A face made largely of β-strands and loops poses a chemical problem for a binder. This one mixes hydrophobic side chains with hydroxyls, amides and acids, so a partner has to cover the greasy patches without leaving buried polar groups unpaired. It belongs to a DUF4625 domain-containing protein from Adhaeribacter aerolatus, and the sequence shown may be just one domain.

Target: MYLLVACKKDDKVYPIKTYLIESNEQITKMDNNWTDYLTKEIQIVKGNKSVHISLDMSATGVEGTPEIAFRAKVGTQYSNPSLVKWVTYNALEKPHAEFLIENVAAGKYDIGIQWKAITGSITTSQFHQSDSYNRVFIVEYPRN

The starting design, a 63-residue minibinder: GSDDDRAILQALAIIMPELLFRIRSSRSGPEDRRAYRRYLRLFRRIKRRYLRRQGRRASRDLQ

The predicted pose of the binder on its target:
Amino acid sequence: MYLLVACKKDDKVYPIKTYLIESNEQITKMDNNWTDYLTKEIQIVKGNKSVHISLDMSATGVEGTPEIAFRAKVGTQYSNPSLVKWVTYNALEKPHAEFLIENVAAGKYDIGIQWKAITGSITTSQFHQSDSYNRVFIVEYPRN
Amino acid sequence: GSDDDRAILQALAIIMPELLFRIRSSRSGPEDRRAYRRYLRLFRRIKRRYLRRQGRRASRDLQ
Repeated sequence: MYLLVACKKDDKVYPIKTYLIESNEQITKMDNNWTDYLTKEIQIVKGNKSVHISLDMSATGVEGTPEIAFRAKVGTQYSNPSLVKWVTYNALEKPHAEFLIENVAAGKYDIGIQWKAITGSITTSQFHQSDSYNRVFIVEYPRN
Repeated sequence: GSDDDRAILQALAIIMPELLFRIRSSRSGPEDRRAYRRYLRLFRRIKRRYLRRQGRRASRDLQ
């Protein structure tokens, strides 16, 4: 969908830049503070960009019936959060969330996902399957 | 200290879901269920202590 909007410009298709952050490390979230999960320093060369950030995670509840908030960040700009609940406290869940942050000026930013444990605790799963990694995918669109 | 608590919590967070998975899949004995309950109590106790320390540090930093 987003590519169709970019391709409708009058004479040239603007390049889309993509970034992938993967982790096979088990990471536990247990505190009710926003902290970085997977972020990367990215140079935005030309301003008025939109940044799409998506999260794929595989995580099990450690204790409680976890509720975890996820949000995207671009430097000090933050998305609205997305909340994910684990149905039971040991369930394996595969959260997916997508975020859009618009009006990004030129500059260097830490871009990625933050998380907060509203209740309970989770730990991310270690996968060796090709399609099951914990990852953050970042797409820099040529303009808003 | 706080670093030790963080490490213990991380270790328990790895072990506990595996034990509970075995219990849920009927591949466990009574010892696994006892171990899980002990680990859960320990995790909650250490987590509470760890988060209290984090709150005190945040308060001092704001002064």

Nothing here is measured in a lab: the structures are predictions, and each effect is judged by how a model rates the interface. Two binder helices meet the target. Every mutation is in the binder, and each mutant is made from, and compared with, the best design so far.

Problem: What does p.Tyr36Asn do in the binder's second helix?

Solution: It is strongly disfavored by the calculation. Tyr36 rests against target Tyr89, whereas the mutant has no reliable predicted placement on the target. A short amide probably cannot replace the reach and surface of an aromatic ring.

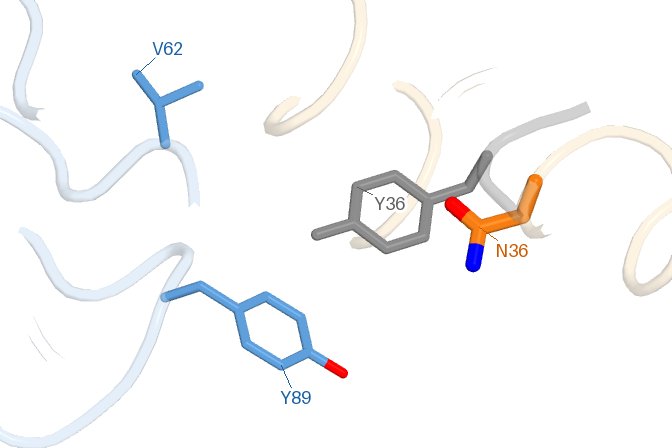
The p.Tyr36Asn site beside target Val62 and Tyr89, with the old side chain gray, the new one orange and target residues blue. The close-ups each come from a single predicted structure, whose polar contacts are dashed; the text counts only contacts that most of the models share.

Problem: How does the pair p.Leu9Trp and p.Phe43Met fare, with one mutation in each helix?

Solution: The calculation disfavors it heavily. Leu9 lies against target Met30, and Phe43 covers target Val62, Glu63 and Ser121, but the mutant cannot be positioned with confidence. Tryptophan may be too bulky, or flexible methionine a poor substitute for a flat ring; the pair does not tell us which.

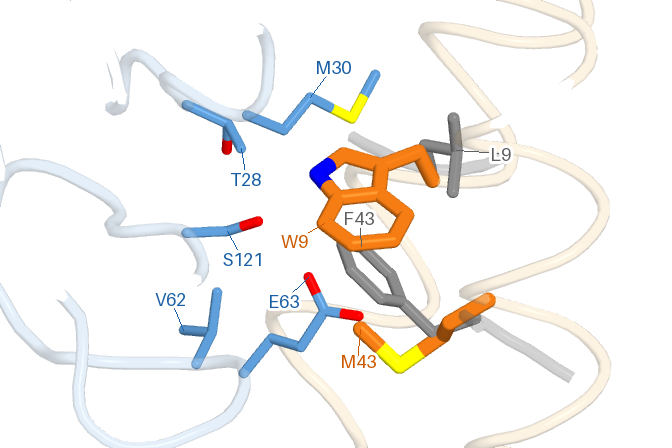
The p.Leu9Trp and p.Phe43Met sites near target Thr28, Met30, Val62, Glu63 and Ser121.

Problem: What follows from p.Arg6Phe with p.Met16Arg, both in the first helix?

Solution: This mutant is strongly disfavored too, and its binding arrangement is uncertain. Arg6 only grazes target Thr28 and Met30, while Met16 sits on target Val62. Putting a charge against that valine is a plausible cost, though neither mutation is tested alone.

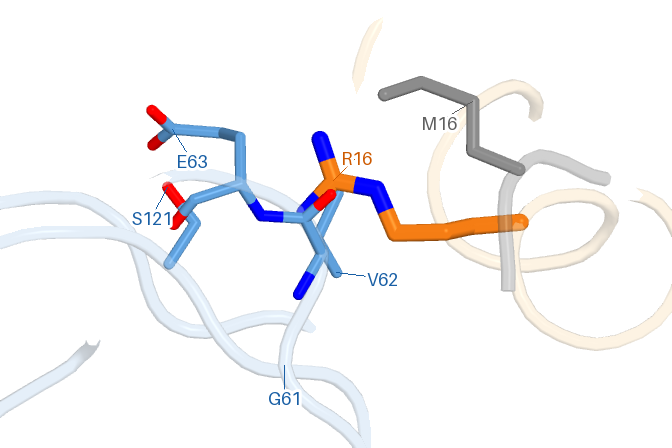
The p.Met16Arg mutation, laid onto the earlier design's pose near target Gly61, Val62, Glu63 and Ser121.

Problem: What happens when two arginines are replaced, through p.Arg24Gln and p.Arg44His?

Solution: The calculation is indifferent. Gln24 keeps the hydrogen bond to target Asn90, and His44 touches and hydrogen-bonds to target Glu63 in place of arginine's salt bridge. Binder Lys47 loses its bond to the backbone of target Gly120. Neutral polar groups seem adequate at both positions, but the starting design stays.

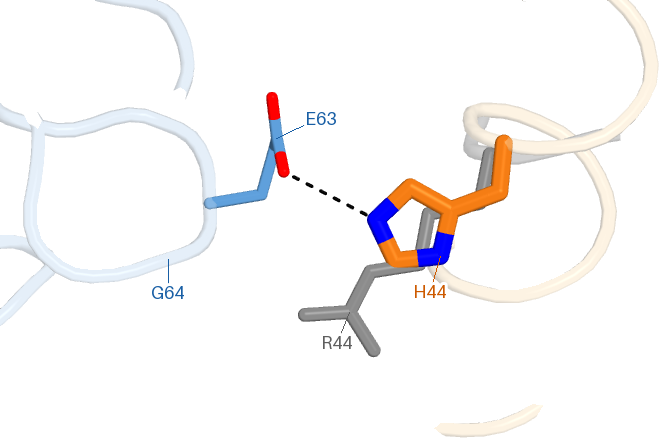
The p.Arg44His site beside target Glu63 and Gly64.

Problem: What is the effect of p.Ala13Asn in the first helix?

Solution: It is disfavored by a wide margin. Ala13 sets its methyl group against target Thr28 and Val62, and with asparagine the model finds no convincing fit. The helix probably passes too close to the strands here to admit a larger side chain.

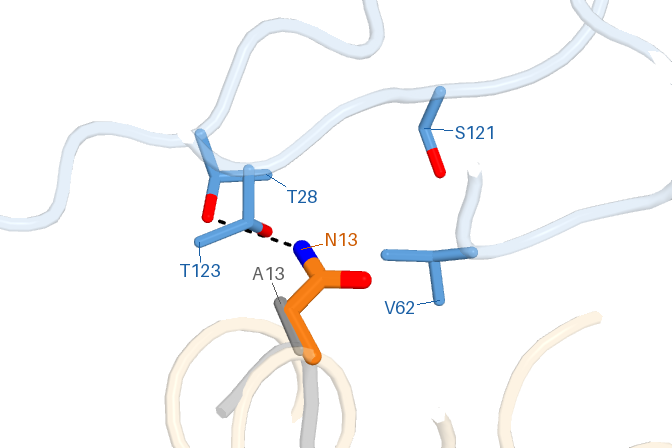
The p.Ala13Asn site among target Thr28, Val62, Ser121 and Thr123.

Problem: How do p.Gln10Ile and p.Leu20Phe change the first helix's prospects?

Solution: The calculation strongly disfavors the pair, leaving no trustworthy complex to inspect. Gln10 hydrogen-bonds to target Thr28 and the backbone of target Gln26, which isoleucine's side chain cannot do. Leu20 nestles against target Tyr89 and Asn90, where a ring might crowd. Either mutation could be responsible.

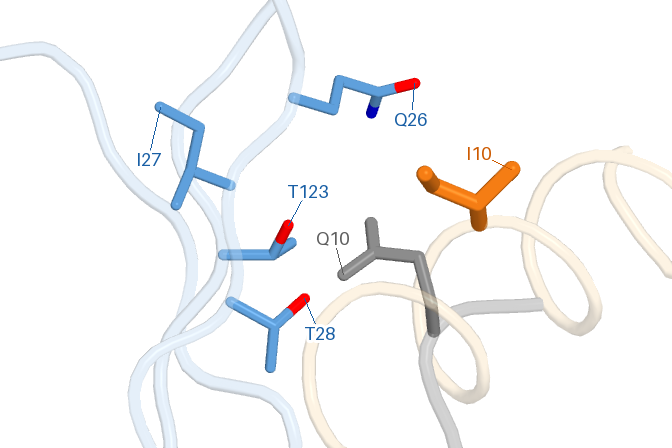
The p.Gln10Ile mutation, laid onto the earlier design's pose near target Gln26, Ile27, Thr28 and Thr123.

Problem: What does p.Pro17Ala do within the first helix?

Solution: It is strongly favored by the calculation and is carried forward. Pro17 touches target Thr60, whereas Ala17 lies against target Thr123. Binder Glu18 gains hydrogen bonds to target His128 and Gln129, and binder Leu20 exchanges target Tyr89 for Thr60. Binder Ala13 and Phe43 lose touch with target Val62.

Proline lacks the backbone NH that a regular helix needs, while alanine is an excellent helix former. The spread of changes suggests that the helix settles differently on the target.

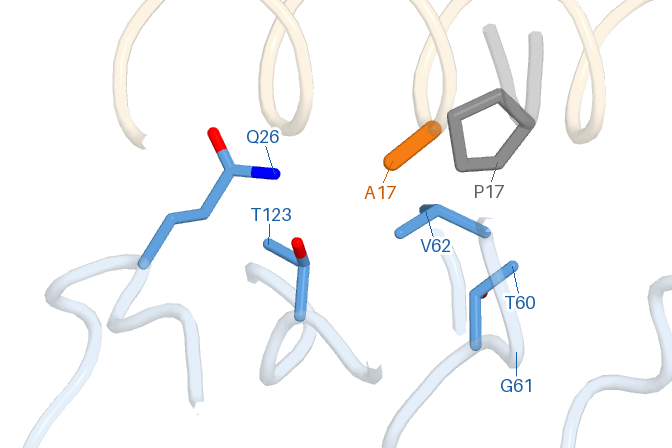
The p.Pro17Ala site with target Gln26, Thr60, Gly61, Val62 and Thr123.

Problem: With Ala17 in place, how does p.Ala13Arg fare?

Solution: The calculation disfavors it sharply. Ala13 still rests on target Thr28, and the arginine mutant has no dependable docked position. As with asparagine, lack of room is the likely reason.

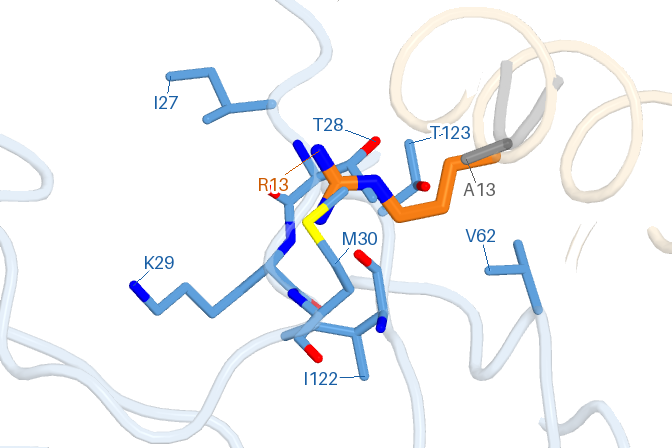
The p.Ala13Arg mutation, laid onto the earlier design's pose near target Thr28, Met30, Val62 and Thr123.

Problem: What comes of combining p.Phe21Leu with p.Arg44His?

Solution: The combination is disfavored. Phe21 spans target His128 and Gln129, but leucine reaches only Gln129, and binder Glu18 loses its hydrogen bond to His128. His44 again trades the salt bridge with target Glu63 for a hydrogen bond. Since an earlier mutant tolerates that trade, loosened contact with His128 is the likelier cause, though it is not isolated.

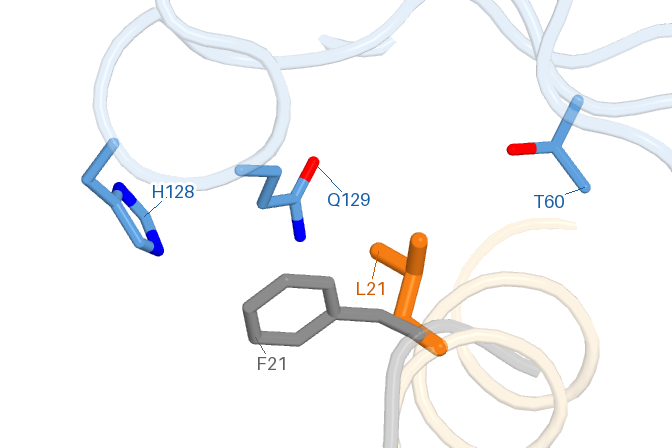
The p.Phe21Leu site near target Thr60, His128 and Gln129.

Problem: What does a charge introduced by p.Ile14Arg do?

Solution: The calculation sees little difference, and the mutation is not kept. Like isoleucine, arginine leans on target Gln26, and it adds a hydrogen bond to that residue's backbone and a salt bridge with target Glu25. Binder Tyr36 also touches target Tyr89. The extra contacts bring no evident gain, perhaps because water competes well for these polar groups.

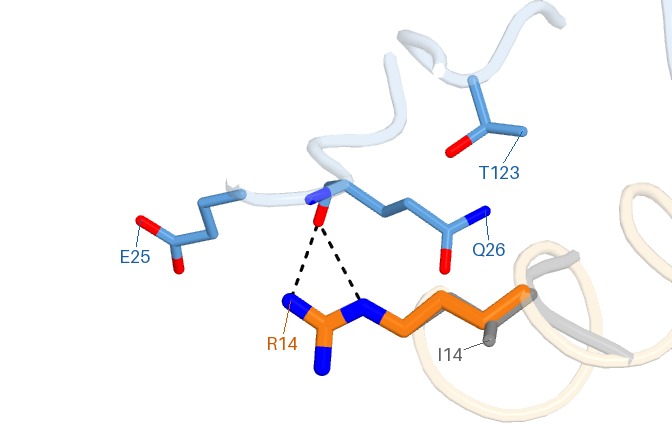
The p.Ile14Arg site with target Glu25, Gln26 and Thr123.

Problem: How is p.Lys47Arg, an exchange of positive residues in the second helix, received?

Solution: It is disfavored by the calculation. Lys47 lies along target Met30, forms a salt bridge with Glu63, and hydrogen-bonds to Ser121 and the Gly120 backbone. Arginine keeps the Met30 and Ser121 contacts and adds a bond to the Met30 backbone, but loses Glu63 and Gly120. Lysine's compact ammonium tip appears to fit among these acceptors better than a broad guanidinium group.

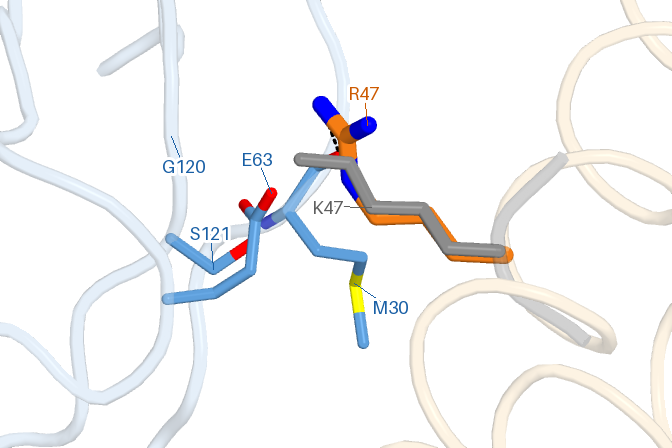
The p.Lys47Arg site among target Met30, Glu63, Gly120 and Ser121.

Problem: What is the result of p.Gln10Leu together with p.Arg44Gln?

Solution: The calculation disfavors this mutant. In the best design so far, Gln10 touches target Ile27 and Thr28 and hydrogen-bonds to the Gln26 backbone and to both the backbone and side chain of Thr28. Leucine merely rests on Thr28. Gln44 touches target Glu63 without a salt bridge, and binder Tyr50 loses contact with target Asp31. Losing glutamine's hydrogen bonds may matter most, although the two effects are not separated.

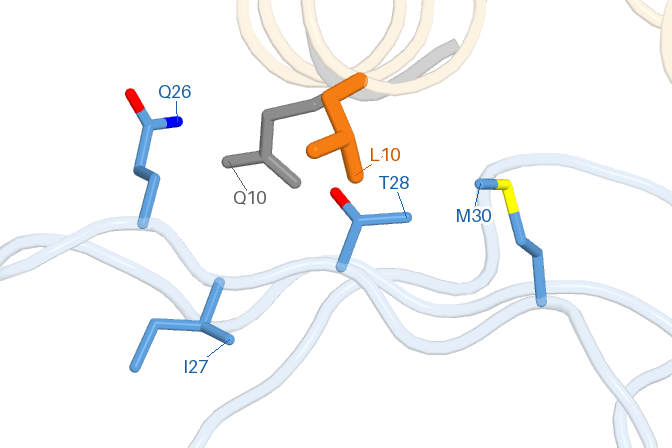
The p.Gln10Leu site beside target Gln26, Ile27, Thr28 and Met30.

Problem: How do two isoleucines, from p.Ala13Ile and p.Leu40Ile, perform?

Solution: They are heavily disfavored, and the model cannot settle on a complex. Ala13 contacts target Thr28, and Leu40 contacts target Glu63. Isoleucine branches close to the backbone, which could be awkward in either helix. Crowding at position 13 would agree with the asparagine and arginine results, but position 40 may contribute.

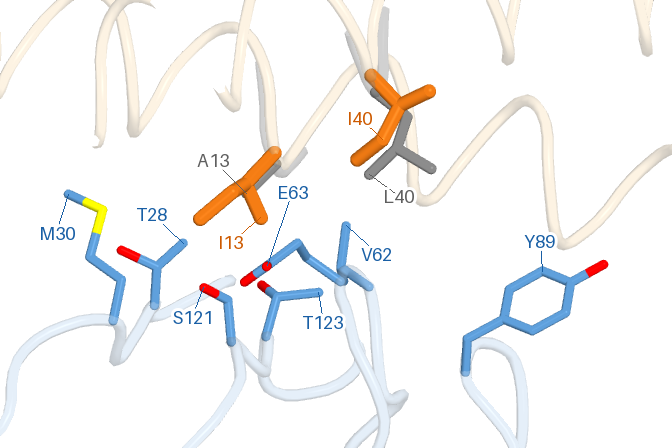
The p.Ala13Ile and p.Leu40Ile sites near target Thr28, Val62, Glu63, Tyr89 and Thr123.

Problem: What happens with p.Ala17Val and p.Lys47Gln?

Solution: The calculation strongly disfavors them. Val17 touches target Thr60 instead of Thr123, as proline does in the starting design. Binder Ala13 regains target Val62, but binder Glu18 and Phe21 lose target His128, and binder Leu20 loses Thr60. Gln47 hydrogen-bonds to target Ser121 and the Met30 backbone, without lysine's links to Glu63 and Gly120. Both a displaced first helix and the missing charge could be costly.

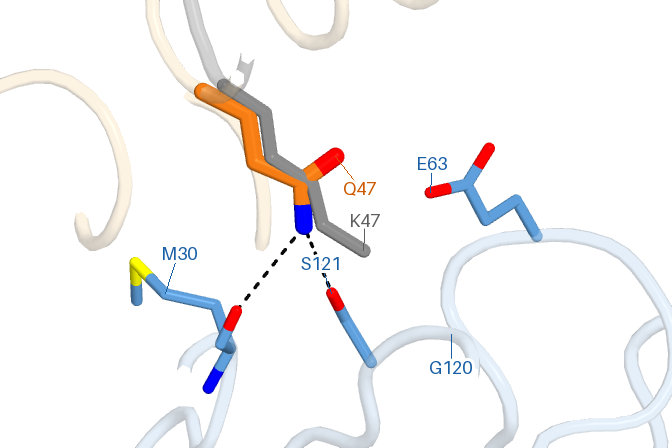
The p.Lys47Gln site with target Met30, Glu63, Gly120 and Ser121.

Problem: What does shortening a side chain with p.Arg44Ser do?

Solution: It is neither favored nor disfavored, and Arg44 stays. Serine scarcely reaches target Glu63, so both the packing and the salt bridge go, and binder Leu20 slips away from target Val62. This salt bridge appears dispensable, possibly because binder Lys47 also pairs with Glu63.

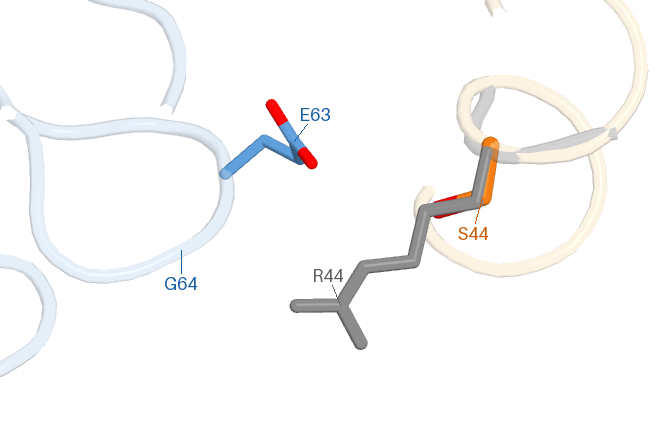
The p.Arg44Ser site beside target Glu63 and Gly64.

Problem: How do the neighboring mutations p.Ala13Gly and p.Ile14Arg fare together?

Solution: They are favored by the calculation, and both are carried forward. Where Ala13 touches target Thr28, Gly13 instead makes a backbone hydrogen bond to target Thr123. Arg14 lies on target Gln26 as isoleucine does, without the salt bridge seen earlier. Binder Phe43 gains contact with Thr28, while binder Gln10 gives up its bonds to the Gln26 backbone and the Thr28 side chain.

Because p.Ile14Arg alone makes little difference, glycine is the probable source of the gain, perhaps with help from its neighbor. Glycine usually weakens a helix, but here the absence of a side chain may allow a closer approach to the strands.

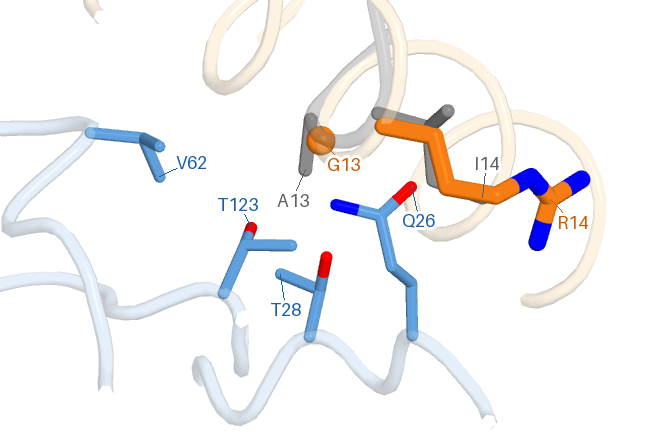
The p.Ala13Gly and p.Ile14Arg sites with target Gln26, Thr28, Val62 and Thr123.

Problem: What do p.Leu20Ala and p.Tyr36Phe do on this new background?

Solution: The calculation rates the mutant about level with the best design so far, so neither mutation is kept. Leu20 touches target Thr60, Val62 and Asn90, and alanine retains only Asn90. Phe36 lacks tyrosine's hydrogen bonds to Asn90 and the Val62 backbone, but its ring lies against target Val62, Tyr89 and Asn90. Binder Arg24 loses a bond to Thr60, and binder Lys47 gains one to the target Met30 backbone. Gains and losses may roughly cancel.

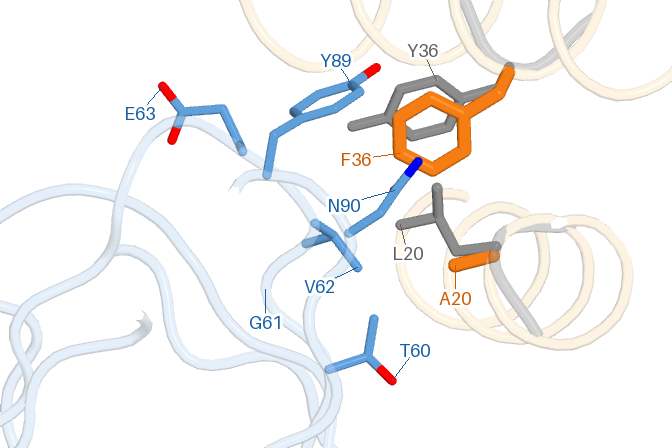
The p.Leu20Ala and p.Tyr36Phe sites near target Thr60, Val62, Tyr89 and Asn90.

Problem: What is the effect of p.Arg14Tyr with p.Lys47Glu?

Solution: The pair is strongly disfavored by the calculation. Tyr14 keeps the contact with target Gln26. Glu47 still hydrogen-bonds to target Ser121, but loses Met30 and Gly120 and brings a negative charge close to Glu63. A new salt bridge between binder Arg6 and target Asp31 does not compensate. Replacing attraction with repulsion is the likely cause, consistent with every mutant that breaks the pairing of position 47 with Glu63.

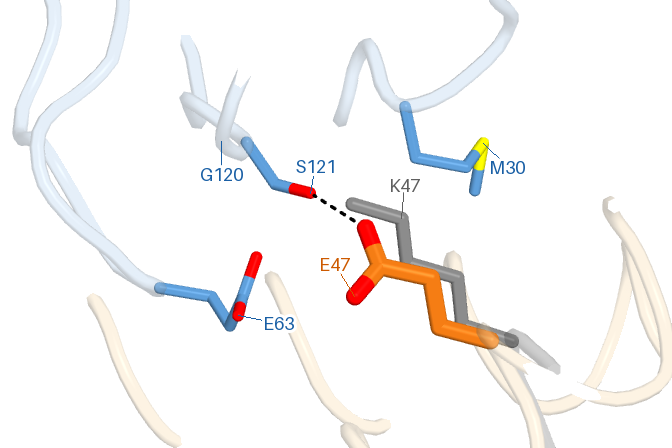
The p.Lys47Glu site among target Met30, Glu63, Gly120 and Ser121.

Problem: How does p.Tyr36Phe behave alongside the loop mutation p.Ser28Asp?

Solution: The calculation shows no real preference, and the best design so far stands. Binder position 28 makes no lasting contact with the target as either residue. Phe36 again drops the hydrogen bonds to target Val62 and Asn90 while staying against Asn90. Set beside the asparagine result, this suggests that the ring matters more than its hydroxyl.

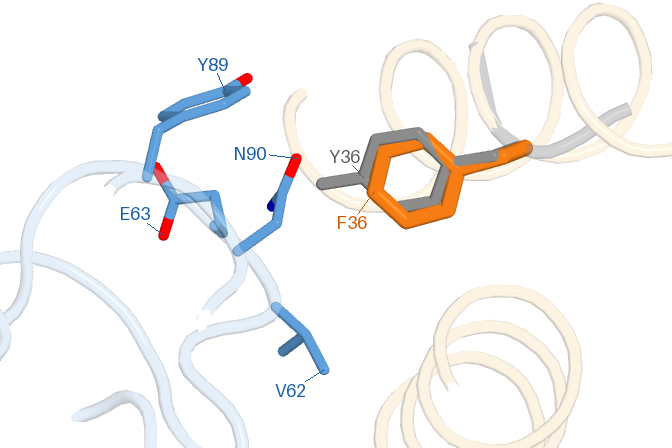
The p.Tyr36Phe site with target Val62, Glu63, Tyr89 and Asn90.

The best design overall carries p.Ala13Gly, p.Ile14Arg and p.Pro17Ala. The calculation favors it strongly over the start and predicts its interface with confidence.

Final design: GSDDDRAILQALGRIMAELLFRIRSSRSGPEDRRAYRRYLRLFRRIKRRYLRRQGRRASRDLQ

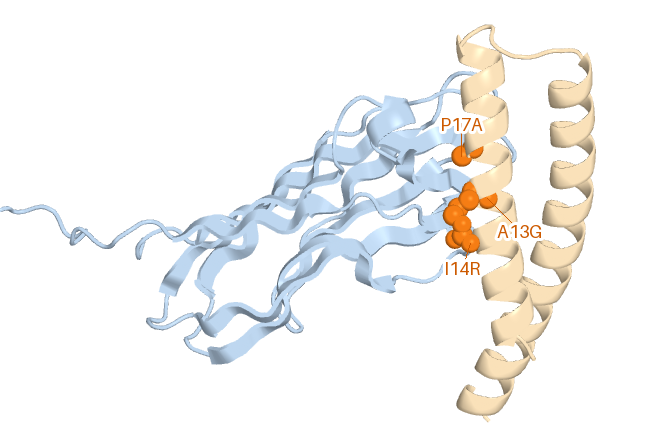
The whole final complex, with the target pale blue, the binder pale orange and the side chains that differ from the start shown as orange spheres.

The predictions favor a first helix that lies close against the target's strands, with glycine at binder position 13 and alanine at 17, both meeting target Thr123. They also favor lysine at 47, set among target Met30, Glu63, Gly120 and Ser121. With less certainty, since the evidence comes largely from paired mutations, they favor glutamine at 10 for the target Thr28 backbone, phenylalanine at 21 beside Glu18 for target His128 and Gln129, and an aromatic ring at 36 near target Asn90. Binder Leu9, Met16, Leu40 and Phe43 supply further hydrophobic packing, though their individual importance is untested.

Binder positions 14 and 44 appear tolerant, as do 20 toward alanine and 24 toward glutamine. The predictions argue against anything larger than alanine at 13, proline or probably valine at 17, a small polar residue at 36, and replacing Lys47, even with arginine and especially with an acid.